HicB-like antitoxin of toxin-antitoxin system domain-containing protein, from Desulfolutivibrio, is the target.

Target sequence: MYYHAIFDPDDRGGFTVTFPDLPGCITEGDDEQQALTMAADALDGHIQTLKDLGMPVPPPSPHTAILEKSPAGAMVFPVPLAAFESRQKRVNITMGEGLLARVDRAARSESMTRSGFLAVAARSYLNQLTSA

Starting binder, a 74-residue minibinder: MSREEIERLIEELKRIEKPIEELLEYAEELWERGELTPEQYERHRRFVRKQKRYARRYLRRLREERRELEEEEQ

Folding the sequences together gives this model.
């Protein structure tokens, strides 16, 4: 999932980054690479805040709608929300030995780590629950 | 950047400050009701403070650009 951001250059090689779909989501970077990193962090932080406060998350607009709002000389880039989902927390879980063996075999056959396989499985099941 | 674009961005930033403040006020309300963990509360306070700082810096920059355009027209 992507939200398009406006990267407005300053006169020192840096950028101010805003998200028209997410009022109040703003950051900056000293160069293009840092600005992209800061944009992903700001997007993740803003969406996390809305979810934690039980507020609605606006859907992303198409690129063309965001481009219409962009000032001359600015750039519009898609910023993936997947960076929030890649934030990892270490957790301890308990699982039956037989099930864990099957998980590990399946993970190896798919060239995945144990934790990678479990994350994919959890996402798949969660999507099933919301699509019904 | 044209004068019209700068004026539009300034007005949009003024509109953004209210949503940022409303997020903080709602987080305070949830905290007082015990509906946020201490970690959630501090994370949101730090995040909102950063958003306000970036918005103020951008507004200052845009006002400076507007002033420079006015000086060139004189």
């Amino acid at each position: 999932m992507y939200y398009h951001a406006i990267f407005d250059p300053d006169d020192r090689g840096g950028f101010t980054v805003t998200f028209p779909d997410l009022p109040g989501c703003i950051t900056e970077g000293d160069d293009e690479q840092q600005a992209l990193t800061m944009a992903a962090d700001a997007l993740d932080g803003h969406i996390q805040t809305l979810k934690d406060l039980g507020m609605p998350v606006p859907p992303p607009s198409p690129h063309t709608a965001i481009l219409e709002k962009s000032p001359a000389g600015a750039m519009v880039f898609p910023v993936p929300l997947a960076a929030f989902e890649s934030r990892q927390k270490r957790v301890n879980i308990t699982m039956g030995e037989g099930l864990l063996a099957r998980v590990d075999r399946a993970a190896r056959s798919e060239s995945m780590t144990r934790s990678g396989f479990l994350a994919v499985a959890a996402r798949s099941y969660l999507n099933q629950l919301t699509s019904a | 950047m044209s004068r019209e674009e700068i004026e539009r961005l300034i007005e949009e930033l003024k509109r953004i400050e209210k949503p940022i403040e409303e997020l903080l006020e709602y987080a305070e309300e949830l905290w007082e009701r015990g509906e946020l963990t201490p970690e959630q509360y501090e994370r949101h306070r730090r995040f909102v403070r950063k958003q306000k700082r970036y918005a103020r810096r951008y507004l200052r920059r845009l006002r400076e650009e507007r002033r420079e355009l006015e000086e060139e027209e004189q």

Every structure and every statement about binding here comes from computational prediction, not from measurement.

The first variant is Leu9Phe/Tyr58Leu, compared with the starting binder. Once it is adopted, the binder is predicted to bind the target far more loosely, so the start remains the running best. Leu9, on helix 1, packs against target Pro71. Tyr58, on helix 2, hydrogen-bonds to target Asp8 and packs on Asp8, Thr16, Thr18 and Ile26. The variant's placement on the target is not predicted reliably, so its new contacts cannot be read. Leucine cannot make tyrosine's side-chain hydrogen bond, which may contribute, but the two substitutions are not separated.

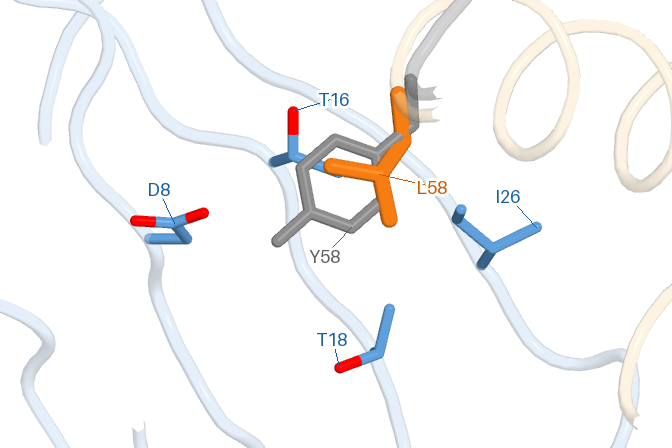
Tyr58Leu laid onto the earlier design's pose, with the old side chain gray, the new one orange, and target Asp8, Thr16, Thr18 and Ile26 blue. Here and below, any dashes link polar atoms that lie close in one sampled model; the discussion ignores those that don't recur across predictions.

Next comes Lys50Tyr/Arg57Tyr, both on helix 2. When introduced into this binder, the pair is predicted to impair binding to the target severely; the starting binder is kept. Lys50 has no steady target contact beforehand, whereas Arg57 packs on target Glu28 and forms a salt bridge with it. Again the model gives no trustworthy pose for the variant. Tyrosine has no positive charge to pair with Glu28, a plausible part of the loss, though Lys50Tyr could also contribute.

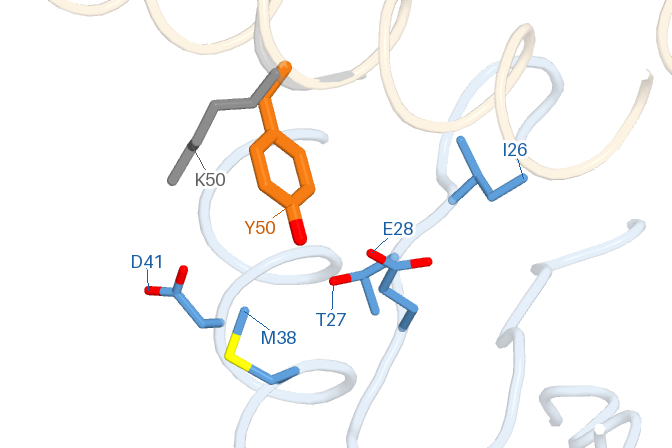
Lys50Tyr laid onto the earlier design's pose, near target Ile26, Thr27, Glu28, Met38 and Asp41.

The third variant carries one substitution, Leu62Arg, near the end of helix 2. It is the Leu62Arg variant whose binding to the target is assessed here, and that binding is predicted to be stronger than that of the starting binder. It becomes the running best. Leu62 makes no steady target contact; Arg62 forms a salt bridge with target Asp8. Opposite charges offer a likely reason for the gain. Elsewhere, binder Ile16 and Ala55 now pack on target Ile26, while binder Glu5 loses its contacts with Pro71 and Ala72, including a hydrogen bond to the Ala72 backbone.

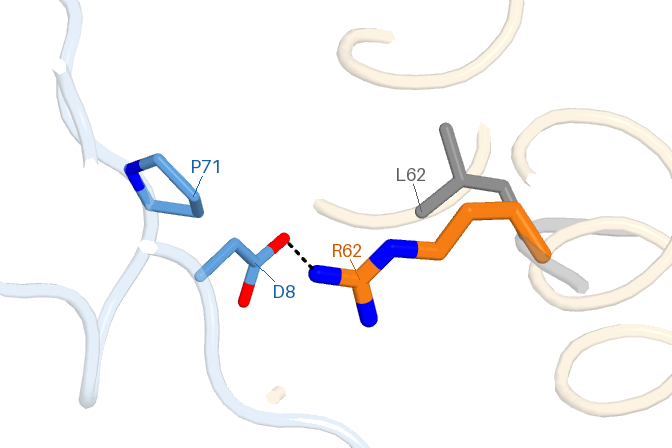
Leu62Arg, with target Asp8 and Pro71.

Ile16Arg/Arg57Leu is then built on the Leu62Arg binder. Once this variant is adopted, the binder is expected to bind the target far more loosely, and the Leu62Arg binder stays in place. Ile16, on helix 1, packs on target Thr18, Gly24 and Ile26; Arg57 holds its salt bridge with Glu28. No dependable pose emerges for the variant, so the replacement contacts remain unknown. The pair puts a charge where an apolar side chain was packed and removes a charge that was paired with Glu28. Either change could plausibly hurt, and the trial does not say which matters more.

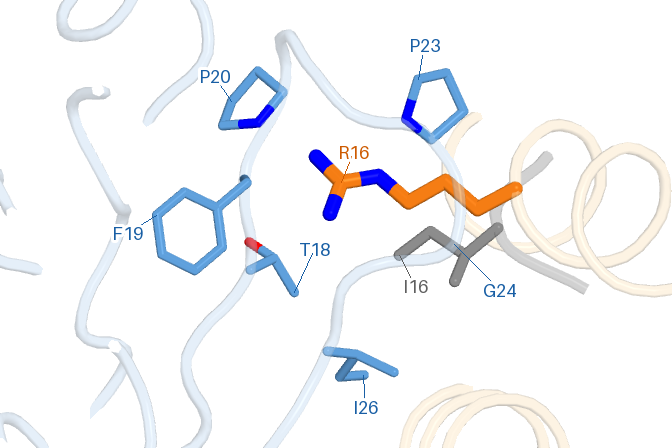
Ile16Arg laid onto the earlier design's pose, near target Thr18, Phe19, Pro20, Pro23, Gly24 and Ile26.

Pro19Ala/Phe47Gln changes one residue on each helix. When introduced into this binder, the pair is predicted to improve binding to the target by a large margin, and it is carried forward. Ala19 keeps the packing of Pro19 on target Pro23. Phe47 packs on target Ala42, Gly45 and His46; Gln47 instead hydrogen-bonds to Thr49. Binder Gln51 gains a hydrogen bond to His46 but loses the one to the Ile26 backbone, and Ile16 no longer packs on Gly24 or Ile26. A polar side chain may suit Thr49 better than phenylalanine does, but the credit cannot be divided between the two substitutions.

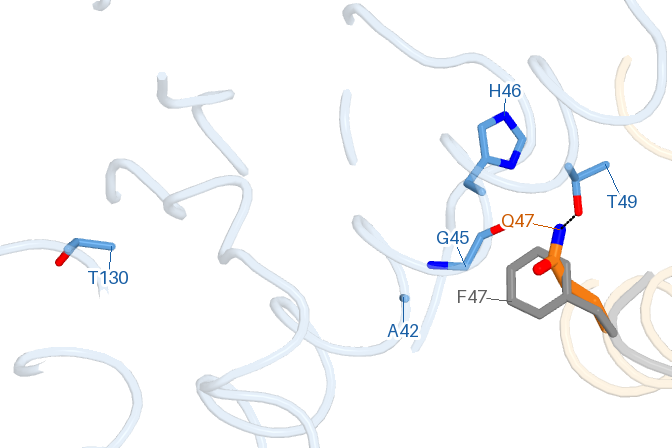
Phe47Gln, with target Ala42, Gly45, His46, Thr49 and Thr130.

Tyr26Ile/Val48Leu follows, again with one substitution per helix. It is the Tyr26Ile/Val48Leu variant whose binding to the target is assessed here, and that binding is predicted to be stronger than that of the running best. The variant takes over as the running best. Ile26 retains the packing of Tyr26 on target Leu53 and Met55. Val48 has no steady contact, and Leu48 makes only a marginal one with Thr49. Binder Leu23 now also packs on Leu50 and Leu53, and Gln47 adds a hydrogen bond to the Gly45 backbone. Isoleucine's smaller, wholly apolar side chain may suit this greasy patch, though the pair is not separated.

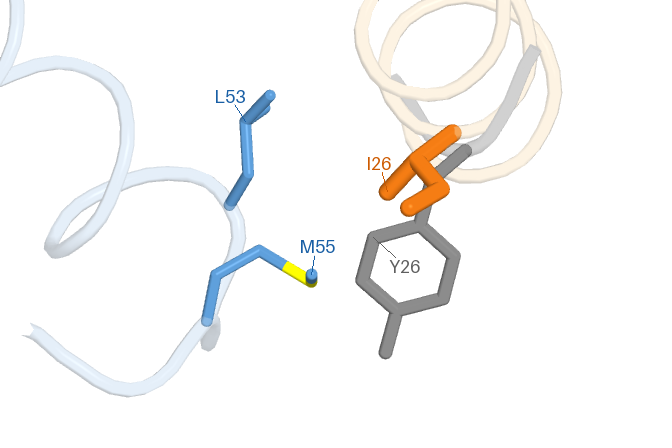
Tyr26Ile, with target Leu53 and Met55.

Arg46Ala/Arg49Met removes two positive charges from helix 2. Once this variant is adopted, the binder is predicted to bind the target about as before, and it does not displace the running best. Neither arginine has a steady target contact, and neither replacement gains one. With no partner lost, a neutral result is unsurprising.

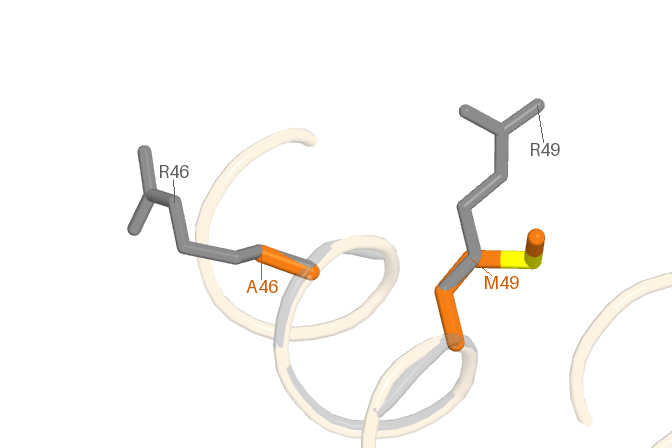
Arg46Ala and Arg49Met, with no target residue close enough to be drawn.

His44Ser shortens a helix 2 side chain. When introduced into this binder, it is predicted to have little effect on binding to the target, and the running best is unchanged. His44 hydrogen-bonds to and packs on target Thr49 and Asp52. Ser44 only grazes Thr49, Asp52 and Leu53. Gln47 loses its hydrogen bonds to Thr49 and the Gly45 backbone, and Glu5 loses the one to the Ala72 backbone. Meanwhile, binder Ile16 packs on Gly24, Gln40 on Asp52 and Arg43 on Gln48. These gains may offset the losses.

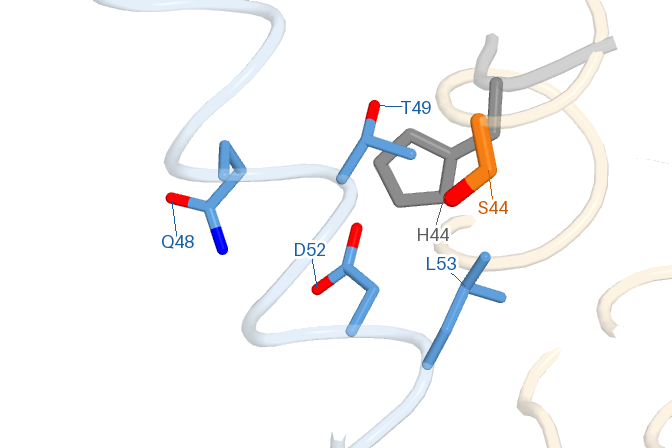
His44Ser, with target Gln48, Thr49, Asp52 and Leu53.

Ala27Tyr/His44Gln alters both helices where they face target Leu53 and its neighbors. It is the Ala27Tyr/His44Gln variant whose binding to the target is assessed here, and that binding is predicted to be far weaker than that of the running best; it is set aside. Ala27 packs on Leu53. Tyr27 packs on Thr49, Asp52 and Leu53 and hydrogen-bonds to Asp52, while Gln44 keeps only a hydrogen bond to Thr49. Lost alongside are three binder contacts: Leu23 with Leu50, Ile26 with Met55 and Leu36 with Leu53. Tyrosine's bulk may disturb this apolar packing, although His44Gln could share the blame.

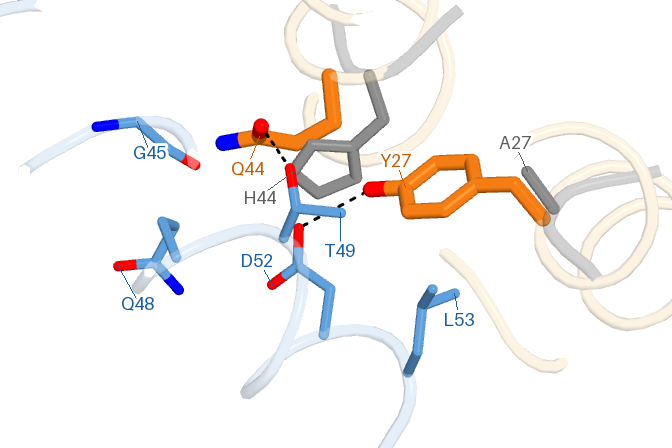
His44Gln and Ala27Tyr, with target Gly45, Gln48, Thr49, Asp52 and Leu53.

Tyr54Phe removes a single hydroxyl from helix 2. Once this variant is adopted, the binder is modelled as binding the target about as before, so Tyr54 stays in the running best. Both side chains pack on target Ile26, Thr27 and Glu28. The aromatic ring is common to both, which suggests that the hydroxyl adds little here.

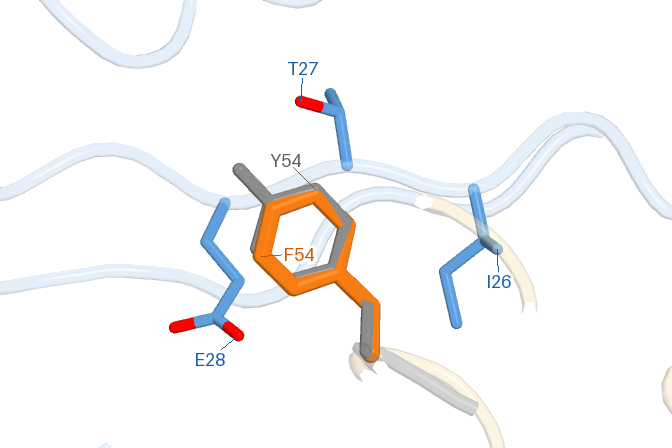
Tyr54Phe, with target Ile26, Thr27 and Glu28.

Ala27Val makes a small apolar enlargement on helix 1. When introduced into this binder, it is predicted to leave binding to the target about the same, and alanine is retained. Val27 still packs on target Leu53, as Ala27 does, although binder Leu23 loses its own contact with that leucine. The preserved apolar contact is a reasonable explanation for the small change in predicted binding.

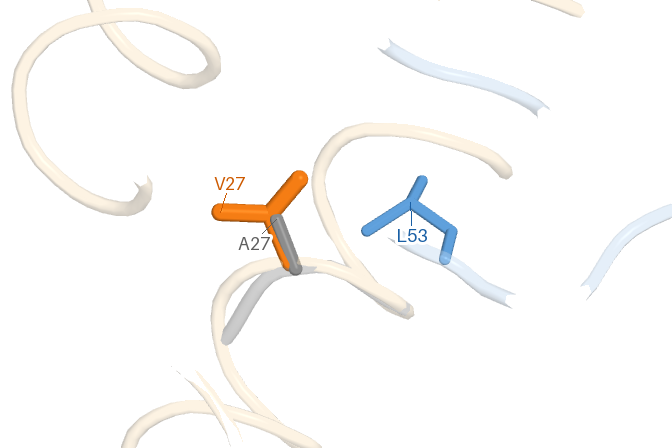
Ala27Val, with the old binder laid onto the new pose and target Leu53 shown.

Leu9Ala/Gln51Val trims helix 1 and removes a polar group from helix 2. It is the Leu9Ala/Gln51Val variant whose binding to the target is assessed here, and that binding is predicted to be far weaker than that of the running best, which stands. Leu9 packs on target Pro71; Ala9 has no steady contact. Gln51 hydrogen-bonds to the Gly24 backbone and to His46 while packing on Ile26; Val51 keeps only the packing. Valine's side chain cannot hydrogen-bond, so that loss may matter, as may the lost leucine contact. Glu5 also loses its hydrogen bond to the Ala72 backbone.

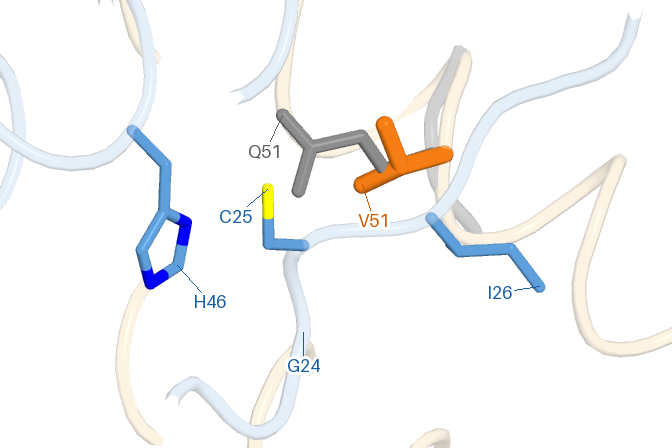
Gln51Val, with target Gly24, Cys25, Ile26 and His46.

His44Ser/Glu71Ala revisits position 44 and adds a change near the binder's C-terminus. Once this variant is adopted, the binder is expected to bind the target about as before; neither substitution is kept. Ser44 hydrogen-bonds to target Asp52 but loses the histidine's contacts with Thr49. Position 71 has no steady contact either way. Gln47 again loses its hydrogen bonds to Thr49 and the Gly45 backbone, while Ile16, Gln40 and Arg43 pack on Gly24, Asp52 and Gln48 respectively.

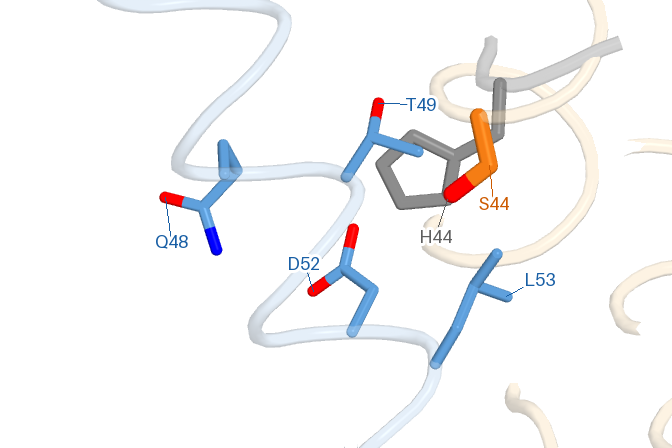
His44Ser, with target Gln48, Thr49, Asp52 and Leu53.

His44Ser/Arg46Ala pairs the same serine with a nearby helix 2 alanine. When introduced into this binder, the pair is predicted to have little effect on binding to the target, and the running best holds. Ser44 again hydrogen-bonds to Asp52, and position 46 remains without a steady contact. The gains and losses elsewhere match those of His44Ser/Glu71Ala. Serine's small polar side chain seems sufficient at this site.

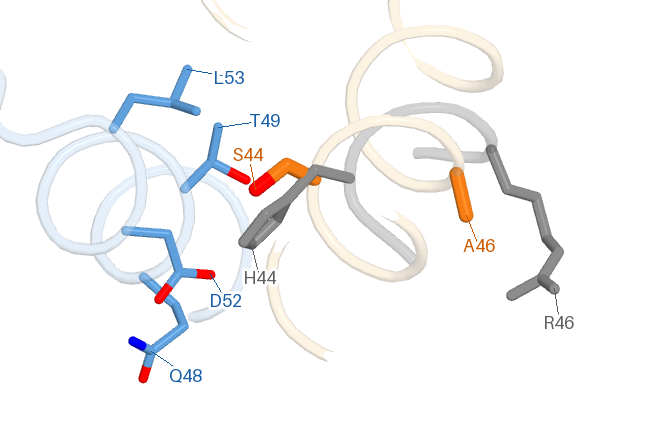
His44Ser and Arg46Ala, with target Gln48, Thr49, Asp52 and Leu53.

Glu5Gln/Ala27Val changes two helix 1 positions. It is the Glu5Gln/Ala27Val variant whose binding to the target is assessed here, and that binding is predicted to be on par with that of the running best, which is retained. Glu5 hydrogen-bonds to the Ala72 backbone; Gln5 has no steady target contact. Val27 keeps the packing on Leu53, while Leu23 loses its contact there. The Glu5 hydrogen bond therefore appears to contribute little to the prediction.

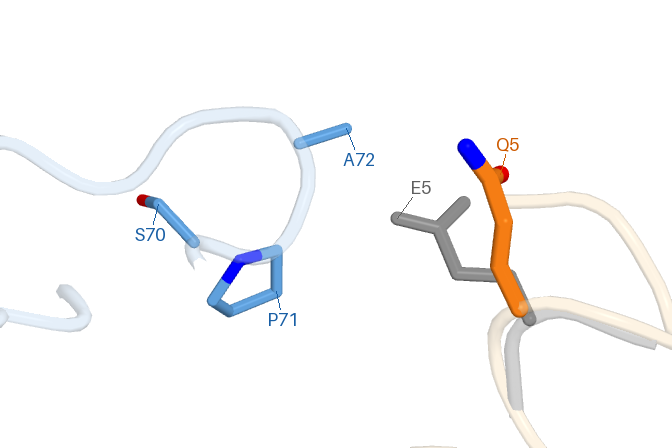
Glu5Gln, with target Ser70, Pro71 and Ala72.

Gln47Arg/Arg61Leu adds a positive charge at one helix 2 position and removes one at another. Once this variant is adopted, the binder is predicted to bind the target about as before, and the running best is not replaced. Gln47 packs on Gly45 and hydrogen-bonds to its backbone and to Thr49. Arg47 keeps the packing and forms a salt bridge with target Asp41. Arg61 packs on Asp10, a contact Leu61 lacks. Ile16 regains packing on Thr18, Gly24 and Ile26. The new charge pairing may compensate for what is lost.

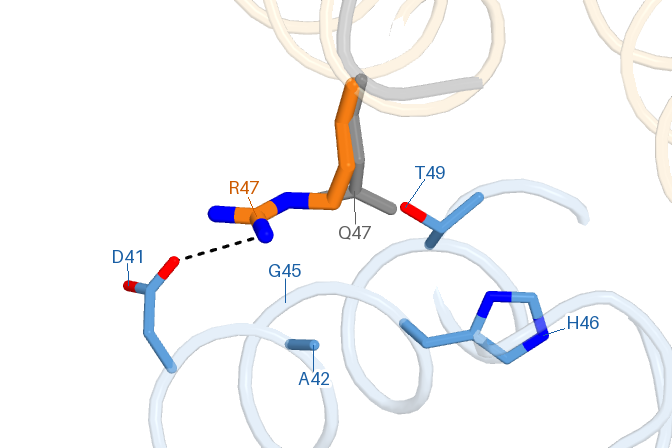
Gln47Arg, with target Asp41, Ala42, Gly45, His46 and Thr49.

Glu5Asp keeps the charge at position 5 but shortens the side chain. When introduced into this binder, it is predicted to leave binding to the target about the same, and Glu5 remains. Asp5 loses the hydrogen bond to the Ala72 backbone and has no steady contact in its place. The shorter reach may explain the lost contact, and the steady outcome agrees with that of Glu5Gln/Ala27Val.

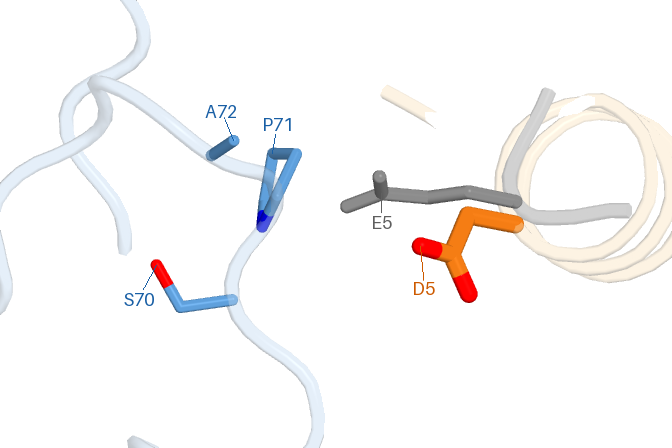
Glu5Asp, with target Ser70, Pro71 and Ala72.

The overall best is the Tyr26Ile/Val48Leu variant, which also carries Leu62Arg, Pro19Ala and Phe47Gln. It is predicted to bind far better than the starting binder, with a confidently modelled interface.

Final binder sequence: MSREEIERLIEELKRIEKAIEELLEIAEELWERGELTPEQYERHRRQLRKQKRYARRYLRRRREERRELEEEEQ

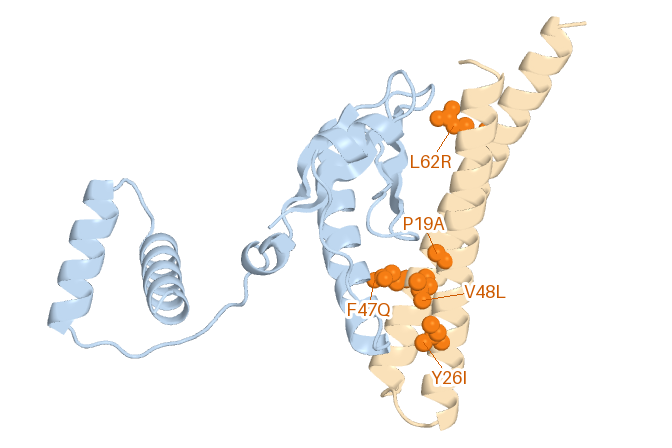
The whole final complex, with the target pale blue, the binder pale orange, and the side chains that differ from the start shown as orange spheres.

The predictions favor a binder that meets this target with apolar side chains on helix 1 and polar, charged and aromatic ones on helix 2. Around target Leu50, Leu53 and Met55, Leu23, Ile26, Ala27 and Leu30 supply the apolar packing. Position 27 tolerates alanine or valine; tyrosine is best avoided, with the caution that it is tried only alongside His44Gln. Leu9 against Pro71 looks worth keeping, since both variants that change it fare far worse, but each also changes a helix 2 contact residue.

On helix 2, Arg62 has the clearest support: alone, it improves the prediction and pairs with Asp8. Arg57 opposite Glu28 should probably stay positive, and Tyr58 and Gln51 should probably keep their hydrogen-bonding ability, though all three are tested only in pairs. Position 54 needs an aromatic ring, as far as the tested changes show, and not necessarily a hydroxyl. Position 47 accepts glutamine or arginine, and position 44 accepts histidine or serine. Glu5 can lose its hydrogen bond at little predicted cost, so a visible contact is not always an important one. Positions 46, 49 and 71, which lack steady contacts, offer little leverage in the changes tried.